# Substitutions in an antibody against a DUF7660 protein

The target is a DUF7660 domain-containing protein from Actinomycetes.

Target sequence: MDLDSQALNMSSRADLVEFLGGLADSFATHPERWQNANLPDFLNAWAAWLEDMDGYFQNRGESVPTSASWQLIAQMLLAARVYE

Starting antibody Fv, numbered sequentially along each chain: VH: QVQLLESGGKLVKPGGSLRLSCAASGFYFSVHPMIWIRQAPGKGLEWISYINRNGSKIIYADSLMGRFTISRDNAKNSLYLQMNSLRTEDTAVYYCARSSPLASIFNPVVRGLVHWGQGTLVTVSS VL: DIVMTQSPLSLPVTPGEPASISCRSSQSLLDSDGINYLEWYLQKPGQSPQLLIYLASNRYSGVPDRFSGSGSGTDFTLKISRVEAEDAGVYYCMQYLEYPYTFGGGTKVEIK

Backbone model:
Amino acid sequence: MDLDSQALNMSSRADLVEFLGGLADSFATHPERWQNANLPDFLNAWAAWLEDMDGYFQNRGESVPTSASWQLIAQMLLAARVYE
Amino acid sequence: QVQLLESGGKLVKPGGSLRLSCAASGFYFSVHPMIWIRQAPGKGLEWISYINRNGSKIIYADSLMGRFTISRDNAKNSLYLQMNSLRTEDTAVYYCARSSPLASIFNPVVRGLVHWGQGTLVTVSS
Amino acid sequence: DIVMTQSPLSLPVTPGEPASISCRSSQSLLDSDGINYLEWYLQKPGQSPQLLIYLASNRYSGVPDRFSGSGSGTDFTLKISRVEAEDAGVYYCMQYLEYPYTFGGGTKVEIK
């Protein structure tokens, strides 16, 4: 199951643990796919996406999350790889 | 509430120099890319420059011919545009803008222009 | 650079009647993700541009439902189903598929 599908189906802490392992493997094997490939860039992209994320959910016709969930954590980590 | 306030526009003679500033508040300025856009009186909008969050990527419109320099000071929440060798065709209202994603069904990286400053007028005339 | 062409340049409209504005791009704005990277803005007299439509067809928050965007690839349309007095101003399309972002020349909507 790819990382996007894992995030979509995310429901538990154990799912997030597996997801993080896959995310780390993705960086190790395909670092060229990561626009934000060092820790400061990744963290800054993460912060930027979190500040902007209301638009992401509103455009999908979804409620904007008001609290963290395992799925939201996976979504923000995926975004942080590439968010400019 | 996001706010962008441009300043520094004034009357200058051709060949002169001018530095514009954009003060940002209401968001984490230091993590977002910024853009300058201009509008000549009675004319359309022209994107002129982009700077990413840490200044490592900078893009200029070819029409500037190397005469302008974009910069930012993240500690001061400020964006700058240094304009040199000014010409009459540089007469415009200059806007700063923050790029924000508005929608992506498949891609979390989307850049649209939601937040604009109110503009500062630069007039280049003899 | 992607060239954006708007028509008409000027559009006088009687209040309550529909209006339609065309925007064409020199290259397709439809990316491999199936998304058209086009926005519409309204610039009212004396104001900064304000966002109306993003990704070709989605209304920005707070924009009245009389505004709608459609089109794909190289041909895009902004429609106002019933023009109101506050809709007067200059309308711009913009592509944001690639840098530099480029704007159409504008369509001035005037209330008769």
């Amino acid at each position: 199951m790819d990382l996007d599908s894992q995030a979509l189906n995310m429901s538990s802490r154990a799912d997030l643990v597996e997801f993080l392992g896959g995310l780390a493997d993705s960086f190790a094997t395909h670092p060229e796919r990561w626009q934000n490939a060092n820790l400061p860039d990744f963290l800054n992209a993460w912060a930027a996406w979190l500040e902007d994320m209301d638009g992401y959910f509103q455009n999908r016709g979804e409620s904007v999350p008001t609290s963290a969930s395992w799925q939201l954590i996976a979504q923000m980590l995926l975004a942080a790889r590439v968010y400019e | 509430q996001v706010q962008l306030l441009e300043s520094g526009g004034k009357l200058v003679k051709p060949g002169g120099s001018l530095r514009l500033s954009c003060a940002a508040s209401g968001f984490y300025f230091s993590v977002h890319p910024m853009i300058w856009i201009r509008q000549a009186p009675g004319k359309g909008l022209e994107w002129i420059s982009y700077i990413n969050r840490n200044g490592s990527k900078i893009i200029y419109a070819d029409s500037l011919m190397g005469r302008f320099t974009i910069s930012r000071d993240n500690a001061k929440n400020s964006l700058y545009l240094q304009m040199n060798s000014l010409r009459t065709e540089d007469t415009a209202v200059y806007y700063c803008a923050r790029s924000s994603p508005l929608a992506s069904i498949f891609n979390p990286v989307v850049r649209g222009l939601v937040h604009w400053g109110q503009g500062t007028l630069v007039t280049v005339s003899s | 650079d992607i060239v954006m062409t708007q028509s008409p340049l000027s559009l006088p409209v009687t209040p309550g009647e529909p209006a339609s504005i065309s925007c064409r791009s020199s290259q397709s704005l439809l990316d491999s993700d199936g998304i058209n990277y086009l926005e519409w803005y309204l610039q009212k007299p004396g104001q900064s541009p304000q966002l109306l439509i993003y990704l070709a067809s989605n209304r920005y928050s707070g924009v009245p439902d009389r505004f709608s965007g459609s089109g794909s690839g190289t041909d895009f349309t902004l429609k106002i189903s019933r023009v109101e007095a506050e809709d007067a101003g200059v309308y711009y399309c913009m592509q944001y598929l690639e840098y530099p972002y480029t704007f159409g020349g504008g369509t001035k909507v005037e209330i008769k």

All structures and effects on binding are computed, not measured by experiment.

## The heavy-chain loops

Q: How would binding to the target shift if the antibody took on heavy-chain Val109Thr?

A: It would probably not shift, so the starting antibody remains the working design. Val109, in CDR-H3, rests against target Tyr83. Threonine is similar in size but more polar and finds no steady contact, while light-chain Tyr54 loses its hydrogen bond to target Asn59. The contacts do not explain why these losses cost so little.

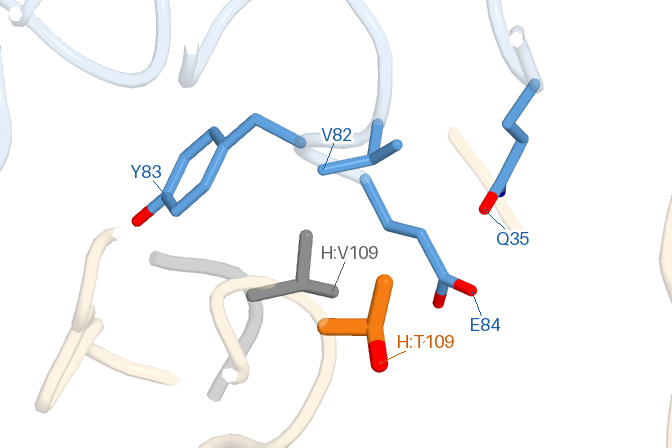
Heavy-chain Val109Thr near target Val82, Tyr83 and Glu84, with the old side chain gray, the new one orange and target residues blue. These views use one predicted model apiece and draw its polar contacts as dashes; the discussion ignores those that don't recur across predictions.

Q: Does heavy-chain Phe27Arg improve complementarity with the target?

A: No, predicted binding worsens sharply. Phe27, in CDR-H1, only grazes target Glu51, yet the arginine variant cannot be placed reliably on the target. The ring may support the loop's shape in a way that a flexible, charged side chain cannot.

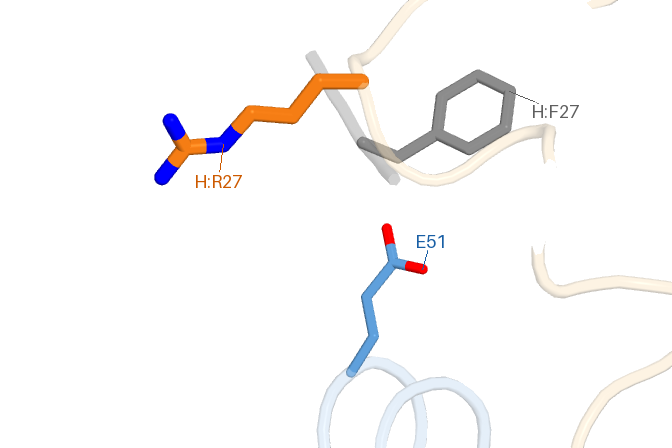
Heavy-chain Phe27Arg beside target Glu51.

Q: Heavy-chain Arg53Lys: good idea or bad idea for binding?

A: Bad idea; predicted binding drops steeply. Arg53, in CDR-H2, lies against target Asn44 and Ala45, and with lysine no dependable complex emerges. Both residues are positive, which suggests that shape or hydrogen bonding matters more here than charge.

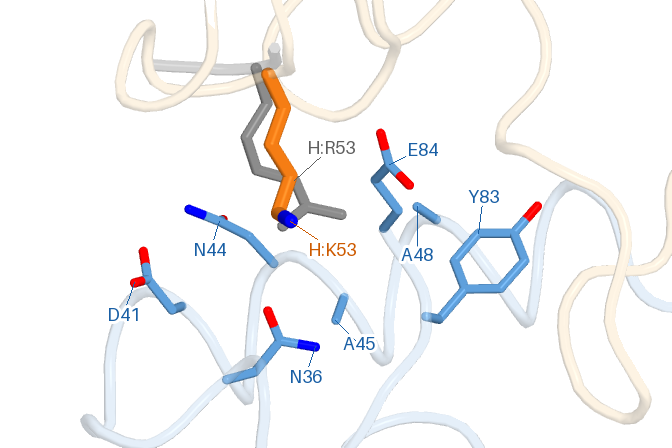
Heavy-chain Arg53Lys near target Asp41, Asn44 and Ala45.

Q: What would heavy-chain Ala103Ser do to binding?

A: It would likely weaken it. Ala103, in CDR-H3, has no lasting contact with the target, but adding a hydroxyl leaves the binding arrangement uncertain. Direct contacts do not account for this.

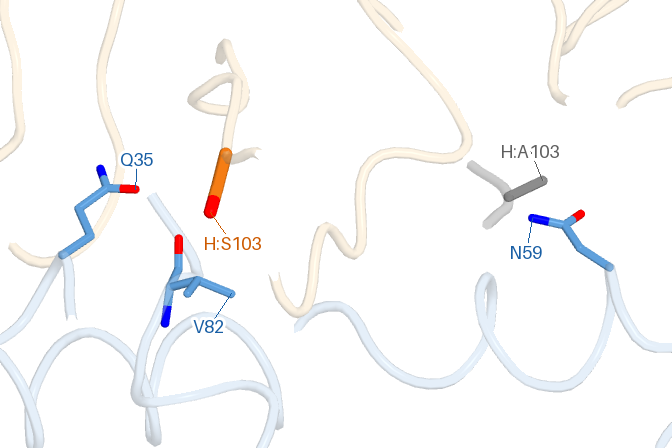
Heavy-chain Ala103Ser laid onto the earlier design's pose, with target Gln35, Asn59 and Val82.

Q: Does heavy-chain Pro108Asp give a better fit to the target?

A: Yes, predicted binding improves, and Asp108 joins the working design. Pro108, in CDR-H3, sits against target Ala79, whereas aspartate only brushes target Val82. The antibody shifts, however: heavy-chain Pro101 now packs against target Tyr56, heavy-chain Ser104 hydrogen-bonds to the same tyrosine, and heavy-chain Asn107 meets target Arg33. The benefit seems indirect, perhaps because removing proline's rigid ring lets the loop settle differently.

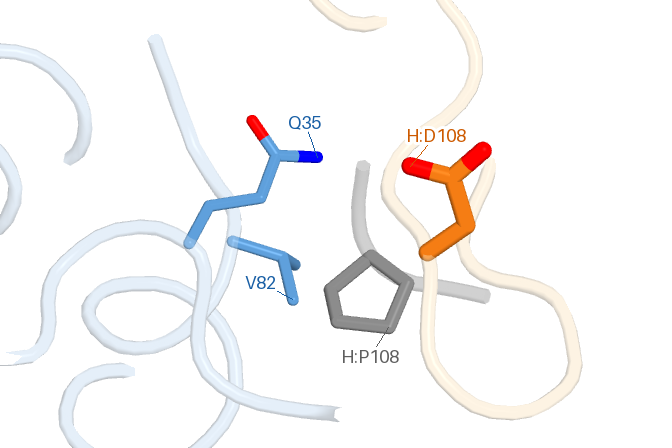
Heavy-chain Pro108Asp near target Gln35 and Val82, with the old binder laid onto the new pose.

## CDR-H1 along the target helix

Q: Is heavy-chain Tyr28Ser a good or a bad idea for binding?

A: A bad one; computed affinity falls a long way. Tyr28 leans on target Glu51 and shares a backbone hydrogen bond with it. The serine variant has no convincing placement. Serine could in principle keep a backbone bond, so the loss of side-chain bulk may be responsible.

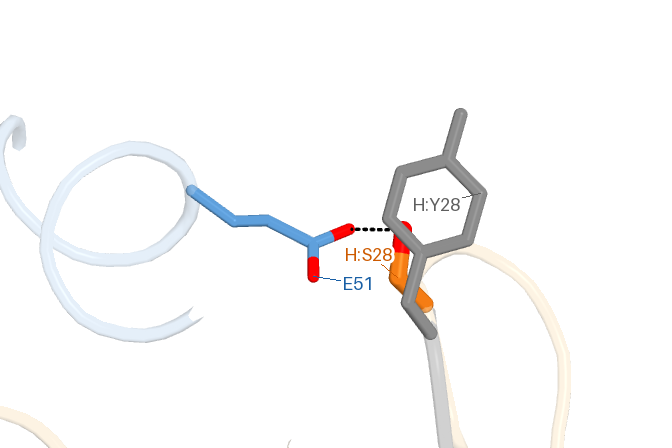
Heavy-chain Tyr28Ser beside target Glu51.

Q: How would binding respond to heavy-chain Val31His?

A: It would likely weaken greatly. Val31 fits against Asn44 and Ala48 on a target helix, and with histidine the antibody finds no clear position. A compact nonpolar side chain suits the surface of an alanine, and a larger polar ring probably crowds it.

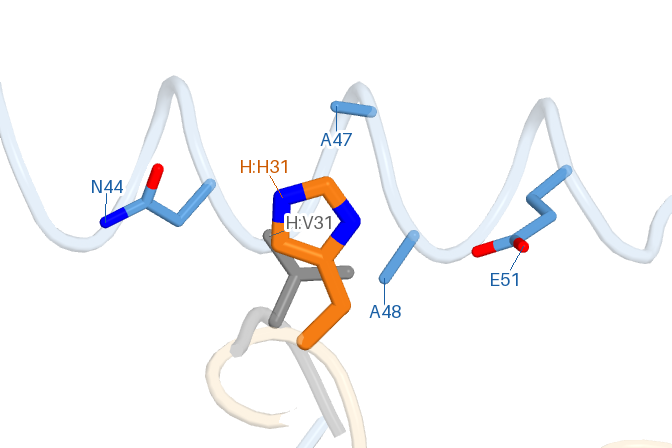
Heavy-chain Val31His with target Asn44, Ala47, Ala48 and Glu51.

## Around target Asn59 and Glu84

Q: Does light-chain Ser61Pro improve complementarity at the interface?

A: No, binding is predicted to worsen. Ser61, in CDR-L2, touches target Asn59 and forms a backbone hydrogen bond with it. Proline keeps the touch but loses the bond, plausibly because it has no backbone NH to donate. Light-chain Tyr60 also leaves target Asn59, and heavy-chain Ser104 loses its hydrogen bond to target Tyr56.

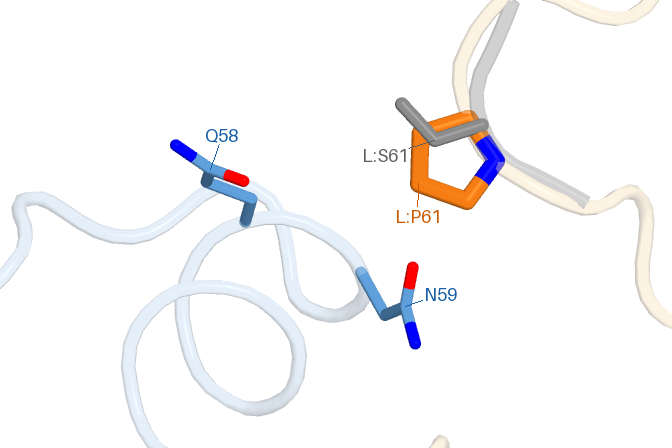
Light-chain Ser61Pro beside target Gln58 and Asn59.

Q: Heavy-chain Arg111Gly: good or bad for binding?

A: Bad; expected affinity drops. Arg111, in CDR-H3, lies along target Tyr83 and Glu84 and hydrogen-bonds to the backbone of the latter. A long, positive side chain seems well matched to this acidic end of the target. Glycine has no such reach and holds no contact, and heavy-chain Asn107 also comes away from target Arg33.

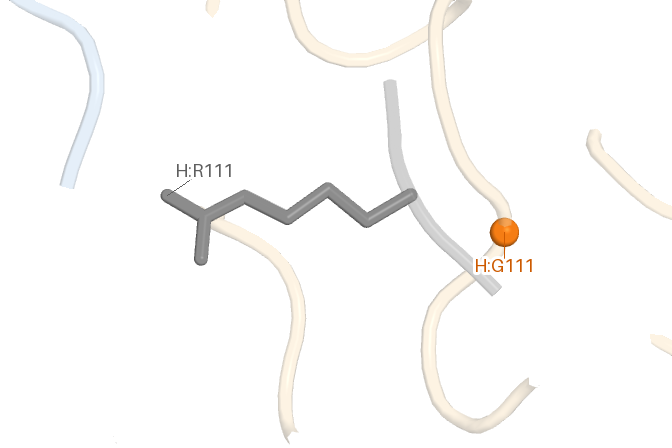
Heavy-chain Arg111Gly, with the old binder laid onto the new pose and no target residue close enough to draw.

Q: How would binding shift with heavy-chain Val31Ala and Arg111Asp together?

A: It would likely weaken severely, and no trustworthy arrangement of the complex remains. Alanine shortens the side chain that meets target Asn44 and Ala48, while aspartate puts a negative charge where arginine engages target Glu84. Lost packing and repulsion are both plausible, but this step cannot separate them.

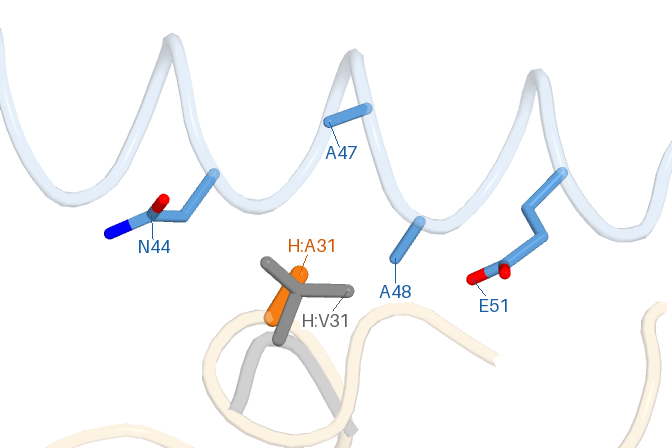
Heavy-chain Val31Ala with target Asn44, Ala47, Ala48 and Glu51.

Q: Does light-chain Tyr54Leu make a better match with the target?

A: No, modelled binding worsens. Although Tyr54 is a framework residue, it packs against target Asn59 and hydrogen-bonds to it. With leucine, the antibody's position is in doubt. Leucine has neither the flat ring nor the hydroxyl, so it is probably a poorer partner for asparagine's amide.

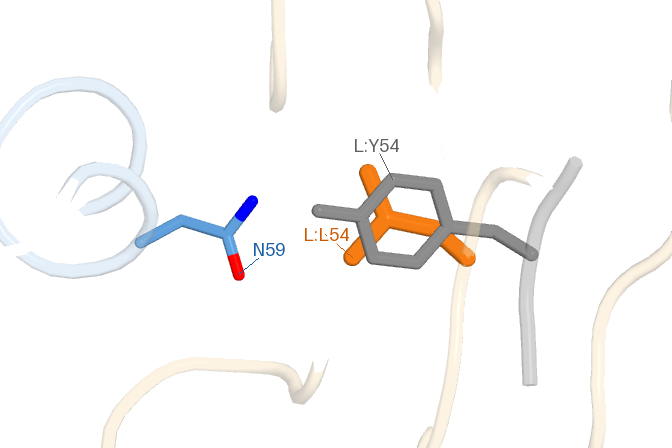
Light-chain Tyr54Leu beside target Asn59.

## Heavy-chain contacts with charged target residues

Q: Is heavy-chain Asn107Thr a good idea or a bad one?

A: A bad one; predicted binding declines. Asn107, in CDR-H3, rests on target Arg33 and hydrogen-bonds to target Arg81. Threonine keeps neither contact and merely skims target Val82. Asparagine's amide reaches farther than threonine's hydroxyl, which may make it the better partner for these arginines.

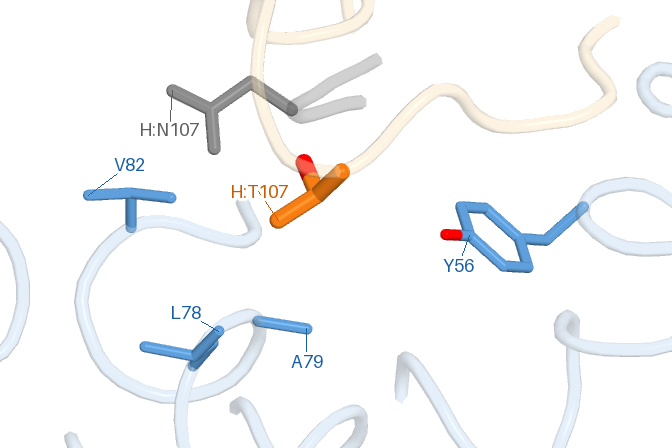
Heavy-chain Asn107Thr near target Tyr56, Ala79 and Val82, with the old binder laid onto the new pose.

Q: What would happen to binding with heavy-chain Pro33Arg?

A: It would likely weaken. Pro33, in CDR-H1, sits against target Glu84. Arginine offers an opposite charge to that glutamate, yet the variant yields no well-defined complex. The site may lack room for it, or the loop may rely on proline's stiffness.

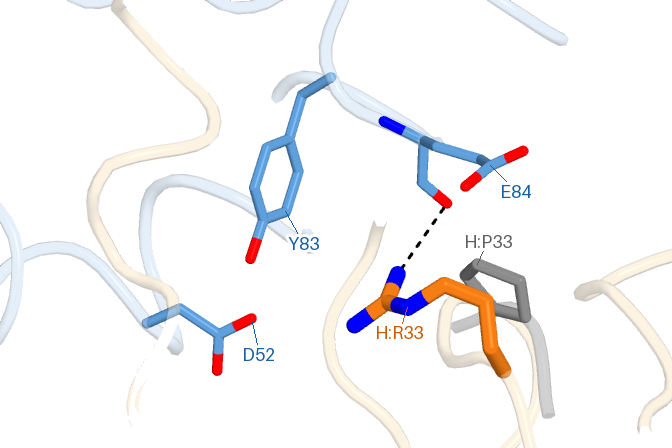
Heavy-chain Pro33Arg with target Asp52, Tyr83 and Glu84.

Q: Does heavy-chain Arg98His improve the fit at the interface?

A: No, predicted binding becomes far worse. Arg98, at the base of CDR-H3, forms a salt bridge with target Asp52, and the histidine variant cannot be positioned with confidence. Histidine is shorter and mostly uncharged at neutral pH, so it probably cannot maintain the bridge.

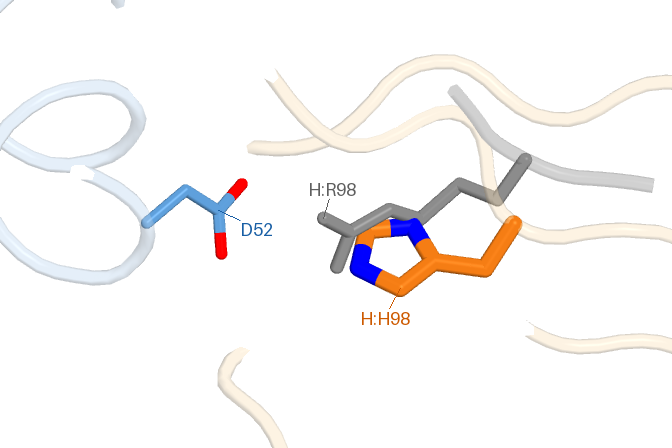
Heavy-chain Arg98His beside target Asp52.

Q: Heavy-chain Tyr28Thr with heavy-chain Phe106Asp: good idea or bad idea?

A: Good idea; predicted affinity rises, and both substitutions enter the working design. Thr28 keeps the backbone hydrogen bond to target Glu51 and replaces tyrosine's packing with a side-chain hydrogen bond. In CDR-H3, Phe106 hardly reaches target Asp4, and Asp106 brings a like charge near it, which is normally unfavorable. Elsewhere, heavy-chain Val31 gains contact with target Ala47, heavy-chain Asn54 hydrogen-bonds to target Asp41, and heavy-chain Ser104 adds a backbone hydrogen bond to target Tyr56. Heavy-chain Asn107 loses its packing against target Arg33.

Threonine has a methyl group that serine lacks, which might explain the contrast with Tyr28Ser. Neither substitution in this step is tested alone, though, so neither can take the credit.

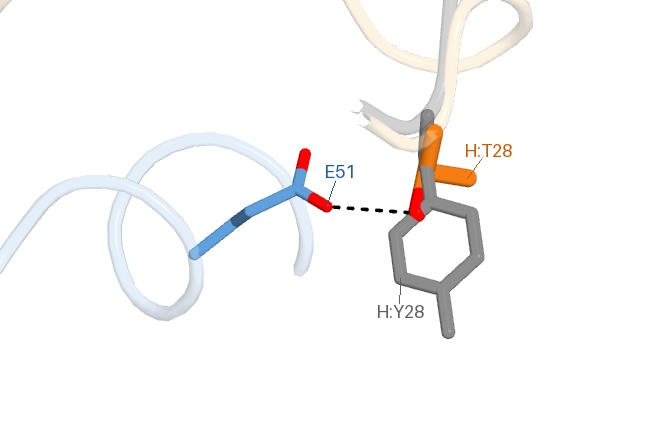
Heavy-chain Tyr28Thr beside target Glu51.

## The target helix around Asp41 and Asn44

Q: How would binding shift if the antibody took on heavy-chain Arg53Tyr?

A: It would probably strengthen, and Tyr53 is carried into the working design. Before this step, Arg53 lies against target Asn44 and Ala45 and hydrogen-bonds to target Asn36 and the backbone of target Tyr83. Tyrosine instead packs against target Asp41 and Asn44 and hydrogen-bonds to that aspartate, while heavy-chain Asn54 loses its own bond there. Heavy-chain Val109 also gains contact with target Val82. A rigid ring tipped with a hydroxyl may suit this polar helix face by supplying packing and hydrogen bonding together.

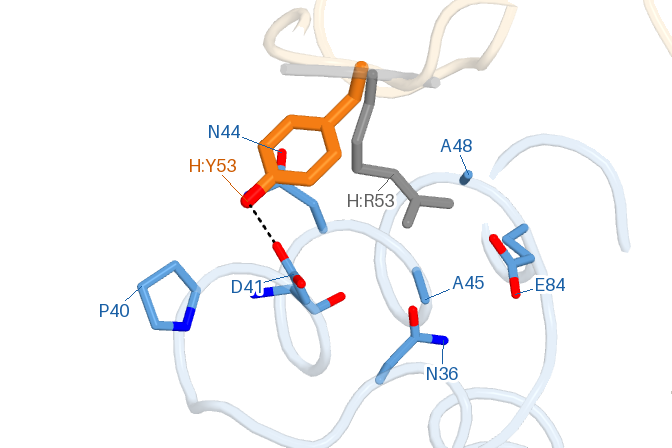
Heavy-chain Arg53Tyr near target Asn36, Asp41, Asn44 and Ala45.

Q: Do heavy-chain Val31Lys and Tyr53Trp together improve complementarity?

A: No, predicted binding worsens greatly, and the antibody has no reliable placement. Lysine puts a long, charged side chain where valine meets target Ala47 and Ala48. Tryptophan is bulkier than tyrosine and lacks its hydroxyl for bonding to target Asp41. Either substitution, or both, could be responsible.

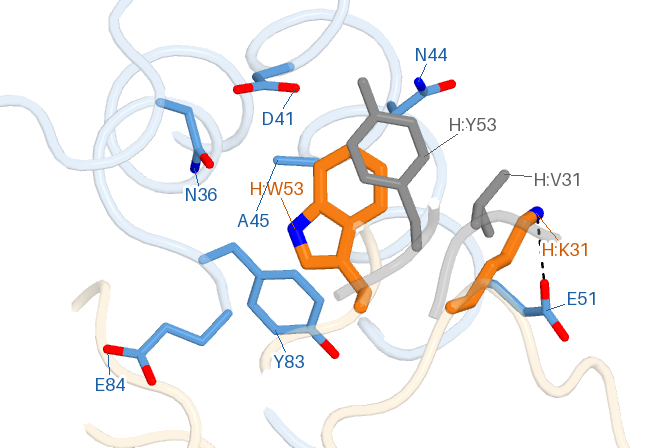
Heavy-chain Tyr53Trp and Val31Lys with target Asp41, Asn44, Ala45 and Glu51.

## What the target wants from a binder

The best design carries heavy-chain Tyr28Thr, Arg53Tyr, Phe106Asp and Pro108Asp. It is predicted to bind far better than the starting antibody, with moderate confidence in the modelled interface.

Final sequence: VH: QVQLLESGGKLVKPGGSLRLSCAASGFTFSVHPMIWIRQAPGKGLEWISYINYNGSKIIYADSLMGRFTISRDNAKNSLYLQMNSLRTEDTAVYYCARSSPLASIDNDVVRGLVHWGQGTLVTVSS VL: DIVMTQSPLSLPVTPGEPASISCRSSQSLLDSDGINYLEWYLQKPGQSPQLLIYLASNRYSGVPDRFSGSGSGTDFTLKISRVEAEDAGVYYCMQYLEYPYTFGGGTKVEIK

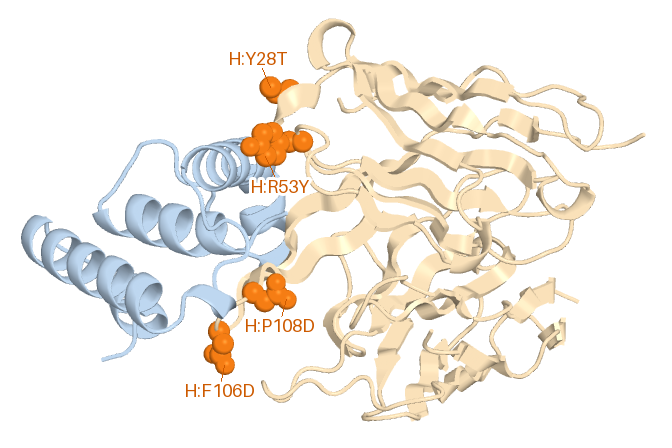
The whole final complex, with the target pale blue, the binder pale orange and the side chains that differ from the start as orange spheres.

Along the target helix, the predictions favor a compact valine at heavy-chain position 31 against target Ala47 and Ala48, with polar partners for the acids on either side. Heavy-chain Tyr53 bonds to target Asp41, heavy-chain Thr28 and His32 bond to target Glu51, and the positive heavy-chain Arg98 pairs with target Asp52.

Around target Tyr83 and Glu84, they favor the reach of heavy-chain Arg111 and the small ring of heavy-chain Pro33, accompanied by a salt bridge from heavy-chain Lys57. In CDR-H3 they prefer aspartate to proline at position 108, with Pro101 and Ser104 against target Tyr56 and the amide of Asn107 near target Arg81. Target Asn59 is best served by hydrogen bonds from light-chain Tyr54 and Ser61.

The predictions disfavor bulky replacements at heavy-chain positions 31 and 33, serine at 28 or 103, lysine at 53, and loss of the arginines at 98 and 111. They also disfavor light-chain substitutions that remove hydrogen bonding to target Asn59. Finally, a nearby acid is not reason enough to add positive charge: arginine lowers predicted binding at both heavy-chain positions 27 and 33.